The starting design was a 126-residue nanobody modelled against a LYR motif containing domain-containing protein from a flowering plant (Magnoliopsida).

Target: MAKGSGLIWATAEDLARNRPVVLSLYRQILRALNSPELPLGHAARLAKKAECRAIFIFGAEERSLHNIRDLVEAARHTLGLLNRGRLP

Starting nanobody: QVQLVETGGGLVQPGGSLRLSCTASGFLFRIHAMNWVRQAPGKGLEWLSGISSFTGSTYYADSVKGRFTISRDNAKNTLYLQMNSLQPDDTAVYFCAKSNHLFLILVPDLDGDYYWGQGTQVTVSS

Predicted structure:
């Protein structure tokens, strides 16, 4: 399958389309980090939430389609692991 | 597309030191936790150390704790491993590694694919 692997900058429409996806993933990851099935104490949960927040704040400034896709795919994979009760 | 290039290996005497570097491209290095792993002759992969993307938290396997120091330079997309007090059983090919997830893994996660380069050989011998 062909990929858009070149240096392609997101248009305003691309950013508008991706923003709700990114925000949804962010909220879902934060919620998943609260799951009692994860082997994390309170301080560890706060630390991972803080790191997650920093990652998504930084990612909100990203304008490369490749890098935006990297964030979305990594976030989806992370959420999948957390939802299975596994610590990434 | 993901590329990781390890350098800095070589032959060193017991008790010696080496600094490994790993230059990354093809992904958004700033947001990914990064790891060092090694493979000694005739053995499987051993996770050595990891570093988080933003908090800068570092983690080490017991076998290297106190001797090895992981660090990163986000402006240069480069990961480092300072290795001190090297012993013959540190002889291995050393790889830097990126997983497909965002958070640093305190225990290696075998579900995801890892990306790593060709590795760099470290040989500790008198």

All three nanobody loops met a mostly helical surface. With each chain numbered sequentially, rather than by an antibody scheme, CDR1 lay across target F58 and D70, while CDR2 gathered hydrogen bonds around target E51. CDR3 set L102 and F103 against a largely nonpolar patch and formed salt bridges with target R86. Every structure and outcome here was computed, and none was measured.

The first mutant, F54I in CDR2, was predicted to bind more weakly than the start. Isoleucine still touched target A54, I55 and F58, but its backbone no longer hydrogen-bonded to target E51. Binder T55 also lost its bond to that glutamate, and binder D109 lost its salt bridge.

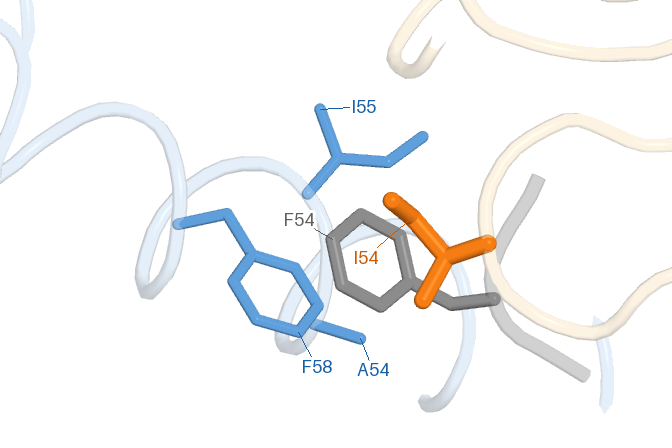
F54I beside target A54, I55 and F58, with the old side chain gray, the new one orange and target residues blue. These views use one predicted model apiece and draw its polar contacts as dashes; the text goes by what most predictions agree on, which may be fewer bonds.

D109Q in CDR3 left predicted binding about the same. The neutral glutamine gave up the salt bridge with target R86 and found no steady partner, suggesting that this charge pair was dispensable. The start remained the running best.

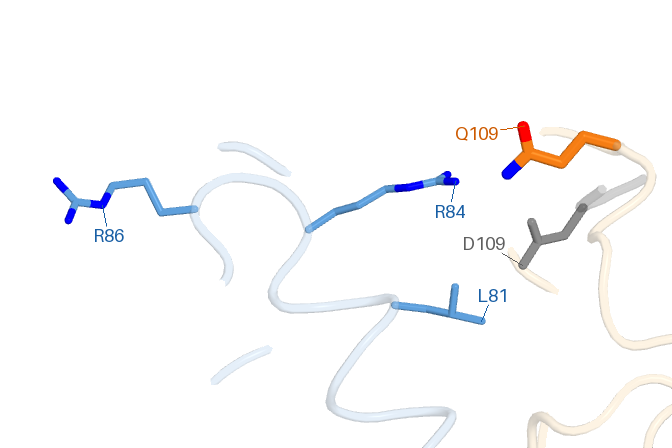
D109Q with target L81, R84 and R86.

I105Q, also in CDR3, was favored by the calculation and became the running best. Both side chains rested on target P88, while binder L28 lost contact with target F58 and binder T55 lost its hydrogen bond to target E51. These contacts did not explain the gain.

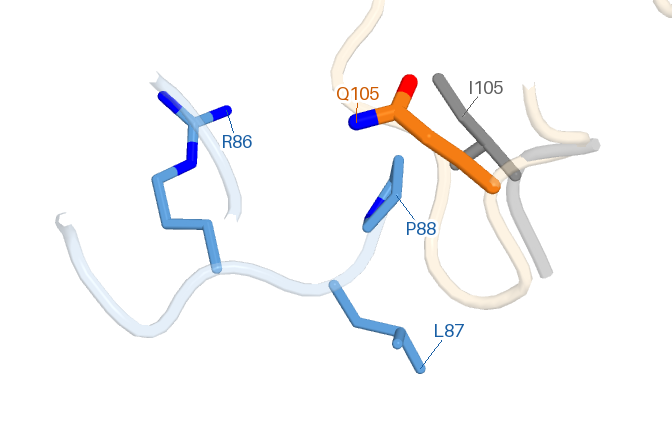
I105Q near target R86, L87 and P88.

Adding R30Q in CDR1 made the design less likely to bind, by the model. Glutamine lay against target F58 just as arginine had. The salt bridge from binder D109 to target R86 disappeared, but its earlier removal had cost little, so the cause was unclear.

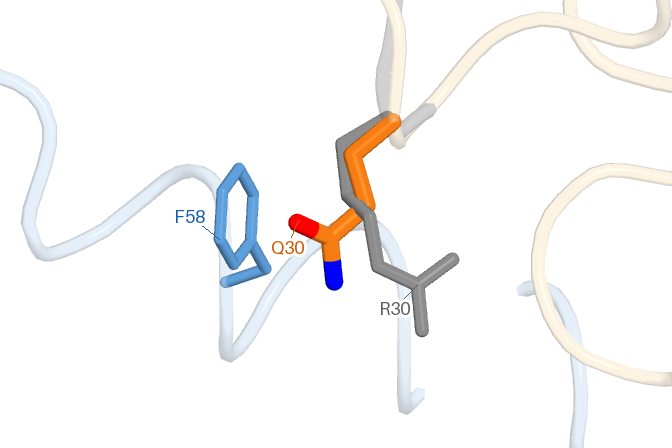
R30Q next to target F58.

F103L in CDR3 was predicted to bind more tightly, and it joined I105Q in the running best. Leucine kept the contacts with target L33, C52, T78 and P88, and traded target I29 for E51. Binder T55 gained two hydrogen bonds to that glutamate, although binder G26 lost one to target H66. The smaller side chain may have let CDR2 settle more closely.

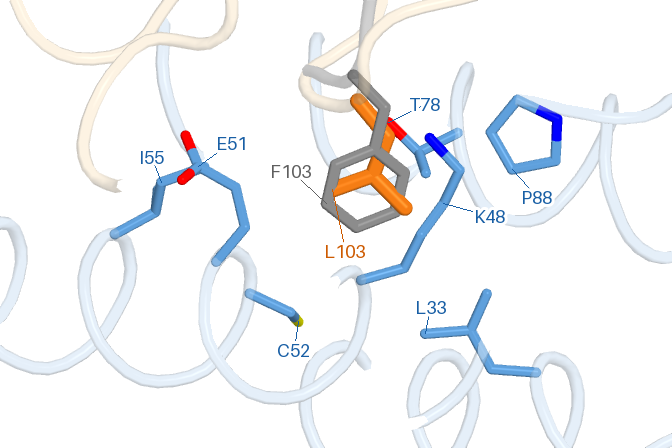
F103L among target L33, K48, E51, C52, I55, T78 and P88.

The CDR2 mutant S53N was expected to be a far weaker binder. Serine had bonded to target E51 through both backbone and side chain, whereas asparagine only leaned on target I55. Binder F54 and T55 lost their bonds to the glutamate too, as though the larger side chain had dislodged the whole cluster.

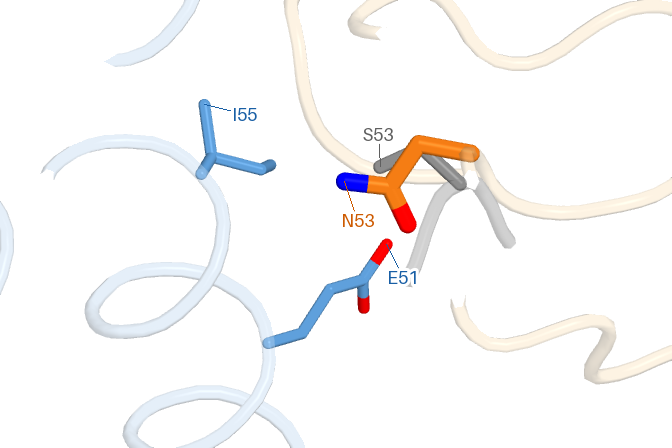
S53N with target E51 and I55.

The calculation strongly disfavored F54Y. The ring still met target A54, I55 and F58, but the backbone bond to target E51 was gone. In CDR1, R30 and I31 left target F58 and H32 stopped packing against target D70, while R30 gained a salt bridge with target E62. Accommodating one extra hydroxyl apparently disturbed two loops.

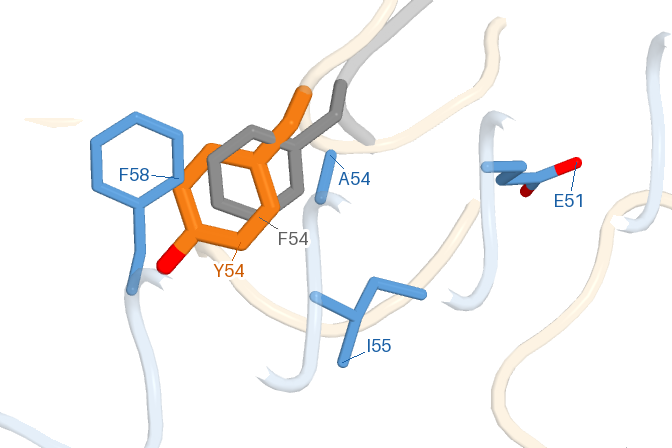
F54Y alongside target E51, A54, I55 and F58.

With T55N in CDR2, predicted binding weakened. Threonine had packed against target E51 and made two hydrogen bonds to it, but asparagine held no lasting contact. Binder S53 and F54 also let go of the glutamate, again suggesting that small hydroxyl side chains suited this site.

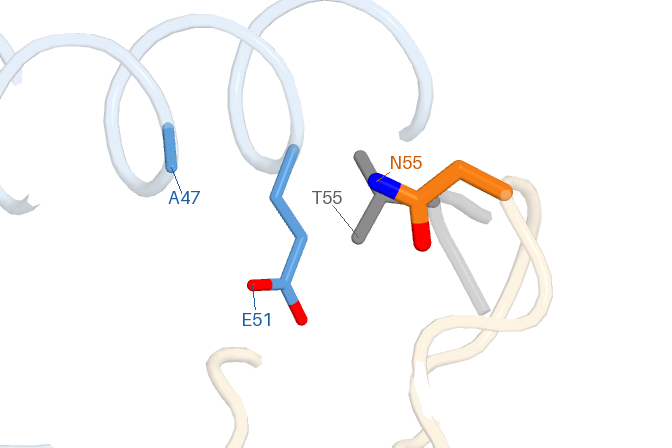
T55N near target A47 and E51.

F54P was about as likely to bind as the running best, by the model, and was not kept. Proline preserved the packing against target A54, I55 and F58, but has no backbone NH to offer target E51, and binder S53 lost its bonds there too. New links from the backbone of binder L104 to target E51, and from binder R30 to target E62, may have compensated.

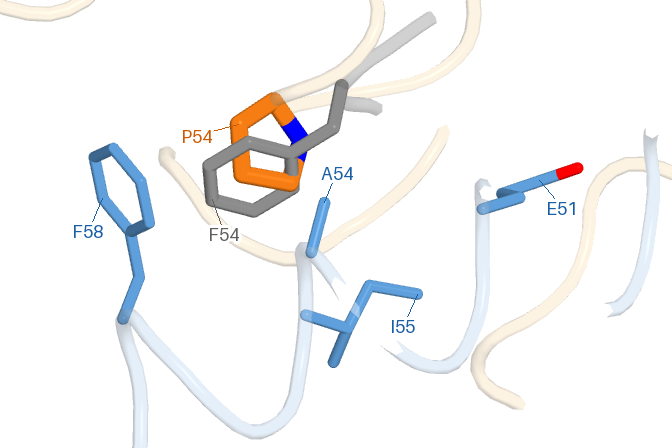
F54P with target E51, A54, I55 and F58.

I31R in CDR1 was far less likely to bind, by the model. Isoleucine had nestled among target I55, F58 and L71, a nonpolar spot probably ill suited to a long, charged side chain. The mutant could not be placed reliably, so its contacts were unknown.

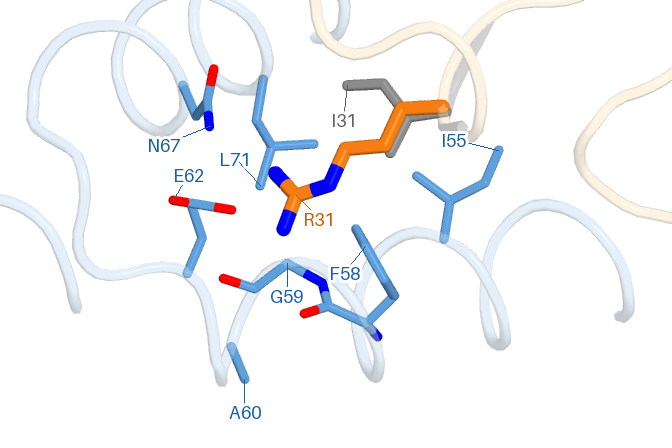
I31R laid onto the earlier design's pose, near target residues including I55, F58, E62 and L71.

F54R was predicted to bind much more weakly. Arginine touched only target A54, abandoning I55 and F58, and the CDR2 residues lost several hydrogen bonds to target E51. Binder L104 gained the same backbone bond seen with proline, but here the hydrophobic packing had largely gone, which may explain the difference.

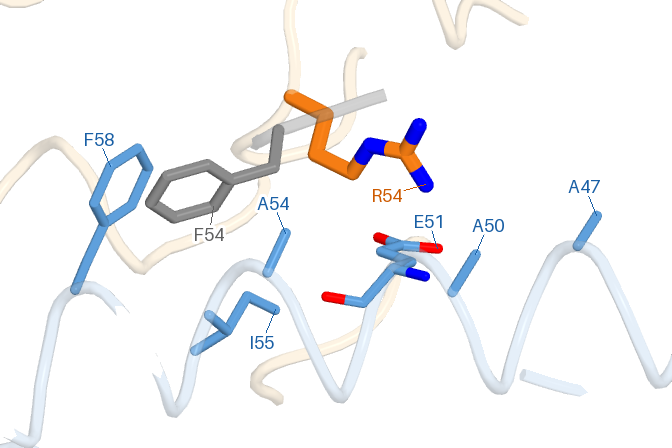
F54R among target A47, A50, E51, A54, I55 and F58.

H32N in CDR1 was disfavored by the calculation. Histidine had both touched and hydrogen-bonded to target D70, whereas asparagine, perhaps too short, made no stable contact. Nearby, binder L28 lost its backbone bond to that aspartate and binder I31 slipped off target L71.

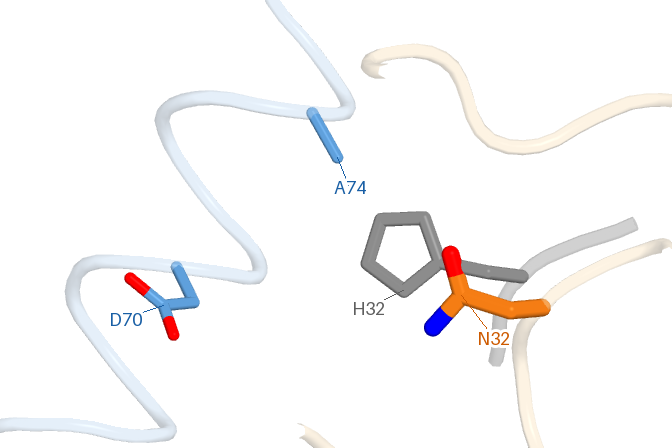
H32N beside target D70 and A74.

L102V in CDR3 made little difference to predicted binding and was not carried forward. Leucine had covered target I55, F56, A74 and A75, with a backbone bond to T78, while valine touched only target P88. Binder L103 took over target I55, A74 and A75, plausibly cushioning the change, even as binder H32 lost hold of target D70.

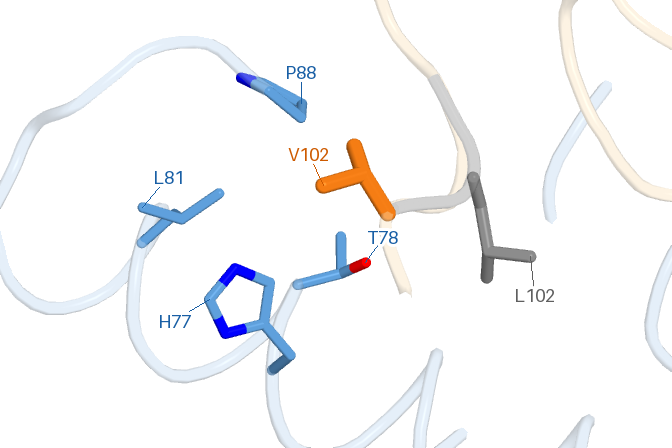
L102V with target H77, T78, L81 and P88, the old binder laid onto the new pose.

F54I, now alongside I105Q and F103L, was again expected to give a weaker binder. Packing against target A54, I55 and F58 survived, but binder positions 53, 54 and 55 all lost hydrogen bonds to target E51. Isoleucine branches close to the backbone, which may have strained this turn.

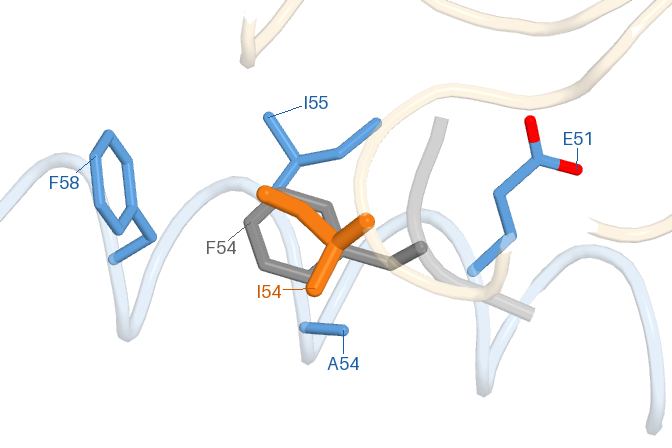
F54I near target E51, A54, I55 and F58.

The calculation neither favored nor disfavored I31P, so the running best stood. Proline retained target F58 and L71 but not I55, and binder L28 and H32 lost their hydrogen bonds to target D70. Set beside the arginine result, this suggested that compact, nonpolar character mattered more than exact shape.

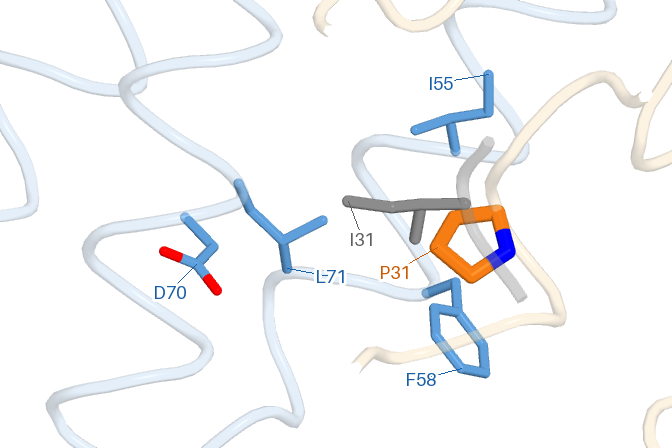
I31P with target I55, F58, D70 and L71.

L102T left expected binding essentially unchanged and was set aside. Like valine, threonine left the nonpolar patch for target P88, and it also hydrogen-bonded to target H77. Binder L103 once more filled in at target I55, A74 and A75, suggesting that either leucine could cover that surface.

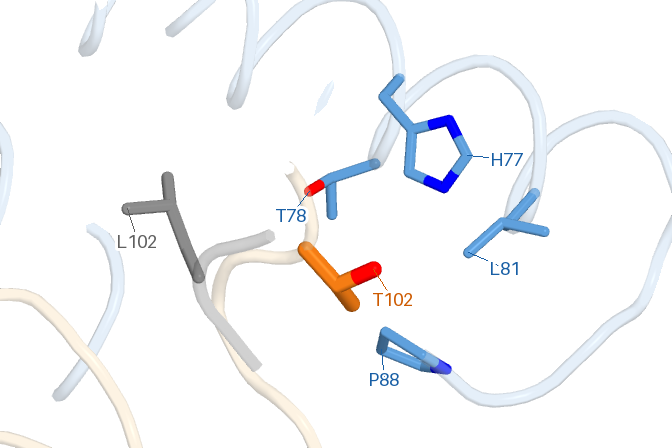
L102T with target H77, T78, L81 and P88, the old binder overlaid on the new pose.

The CDR3 mutant L104V was predicted to bind about as well as the running best, which stayed in place. Both residues hydrogen-bonded to target K48 through the backbone, so the side chain probably mattered little.

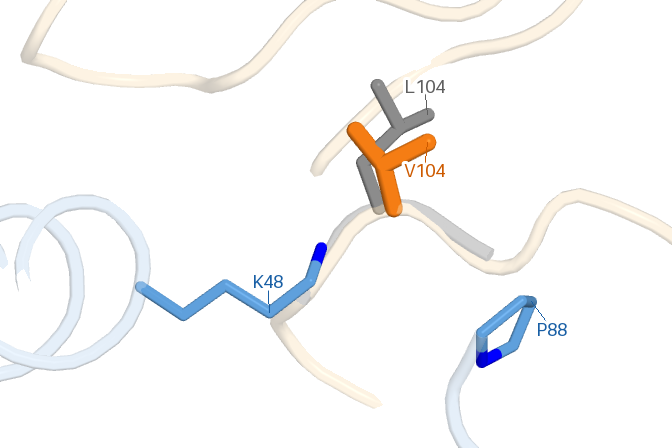
L104V next to target K48 and P88.

H32Y was expected to make a stronger binder and became the running best. Tyrosine kept histidine's hydrogen bond and packing with target D70 and also reached target A74. The larger ring seemed to add surface contact without sacrificing the polar one.

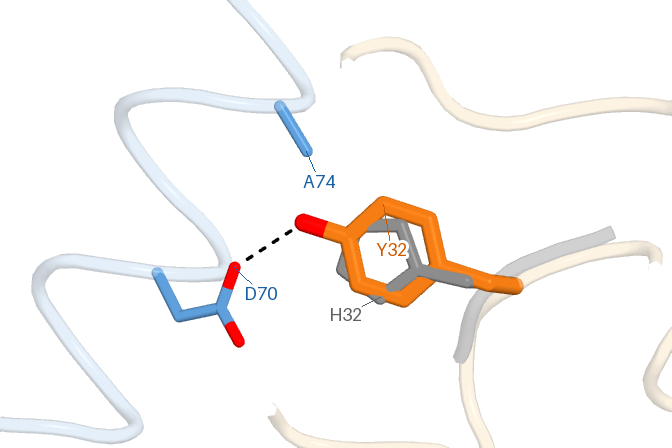
H32Y beside target D70 and A74.

The best design overall combined H32Y, F103L and I105Q, and was predicted to bind far more tightly than the start, with a confidently modelled interface.

Final nanobody: QVQLVETGGGLVQPGGSLRLSCTASGFLFRIYAMNWVRQAPGKGLEWLSGISSFTGSTYYADSVKGRFTISRDNAKNTLYLQMNSLQPDDTAVYFCAKSNHLLLQLVPDLDGDYYWGQGTQVTVSS

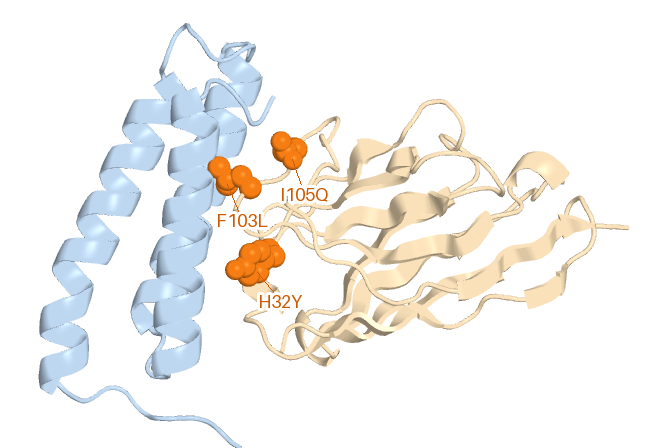
The whole final complex, with the target pale blue, the binder pale orange and side chains that differ from the start as orange spheres.

Against this target, the predictions favored hydrogen bonds to two acidic residues, with nonpolar packing between them. Target E51 was best served by the small hydroxyl side chains of binder S53 and T55, and target D70 by a hydrogen-bonding ring at binder position 32, with tyrosine ahead of histidine. The surface around target I55 and F58 suited isoleucine or proline at binder position 31 and phenylalanine or proline at 54.

In CDR3, the calculation preferred leucine to phenylalanine at 103 and, for reasons the contacts left open, glutamine to isoleucine at 105. Position 102 accepted smaller residues when L103 could take its place, and 104 and 109 tolerated the mutations tried. The choices to avoid, by the model, were arginine at 31 or 54, isoleucine or tyrosine at 54, glutamine at 30, and asparagine at 32, 53 or 55.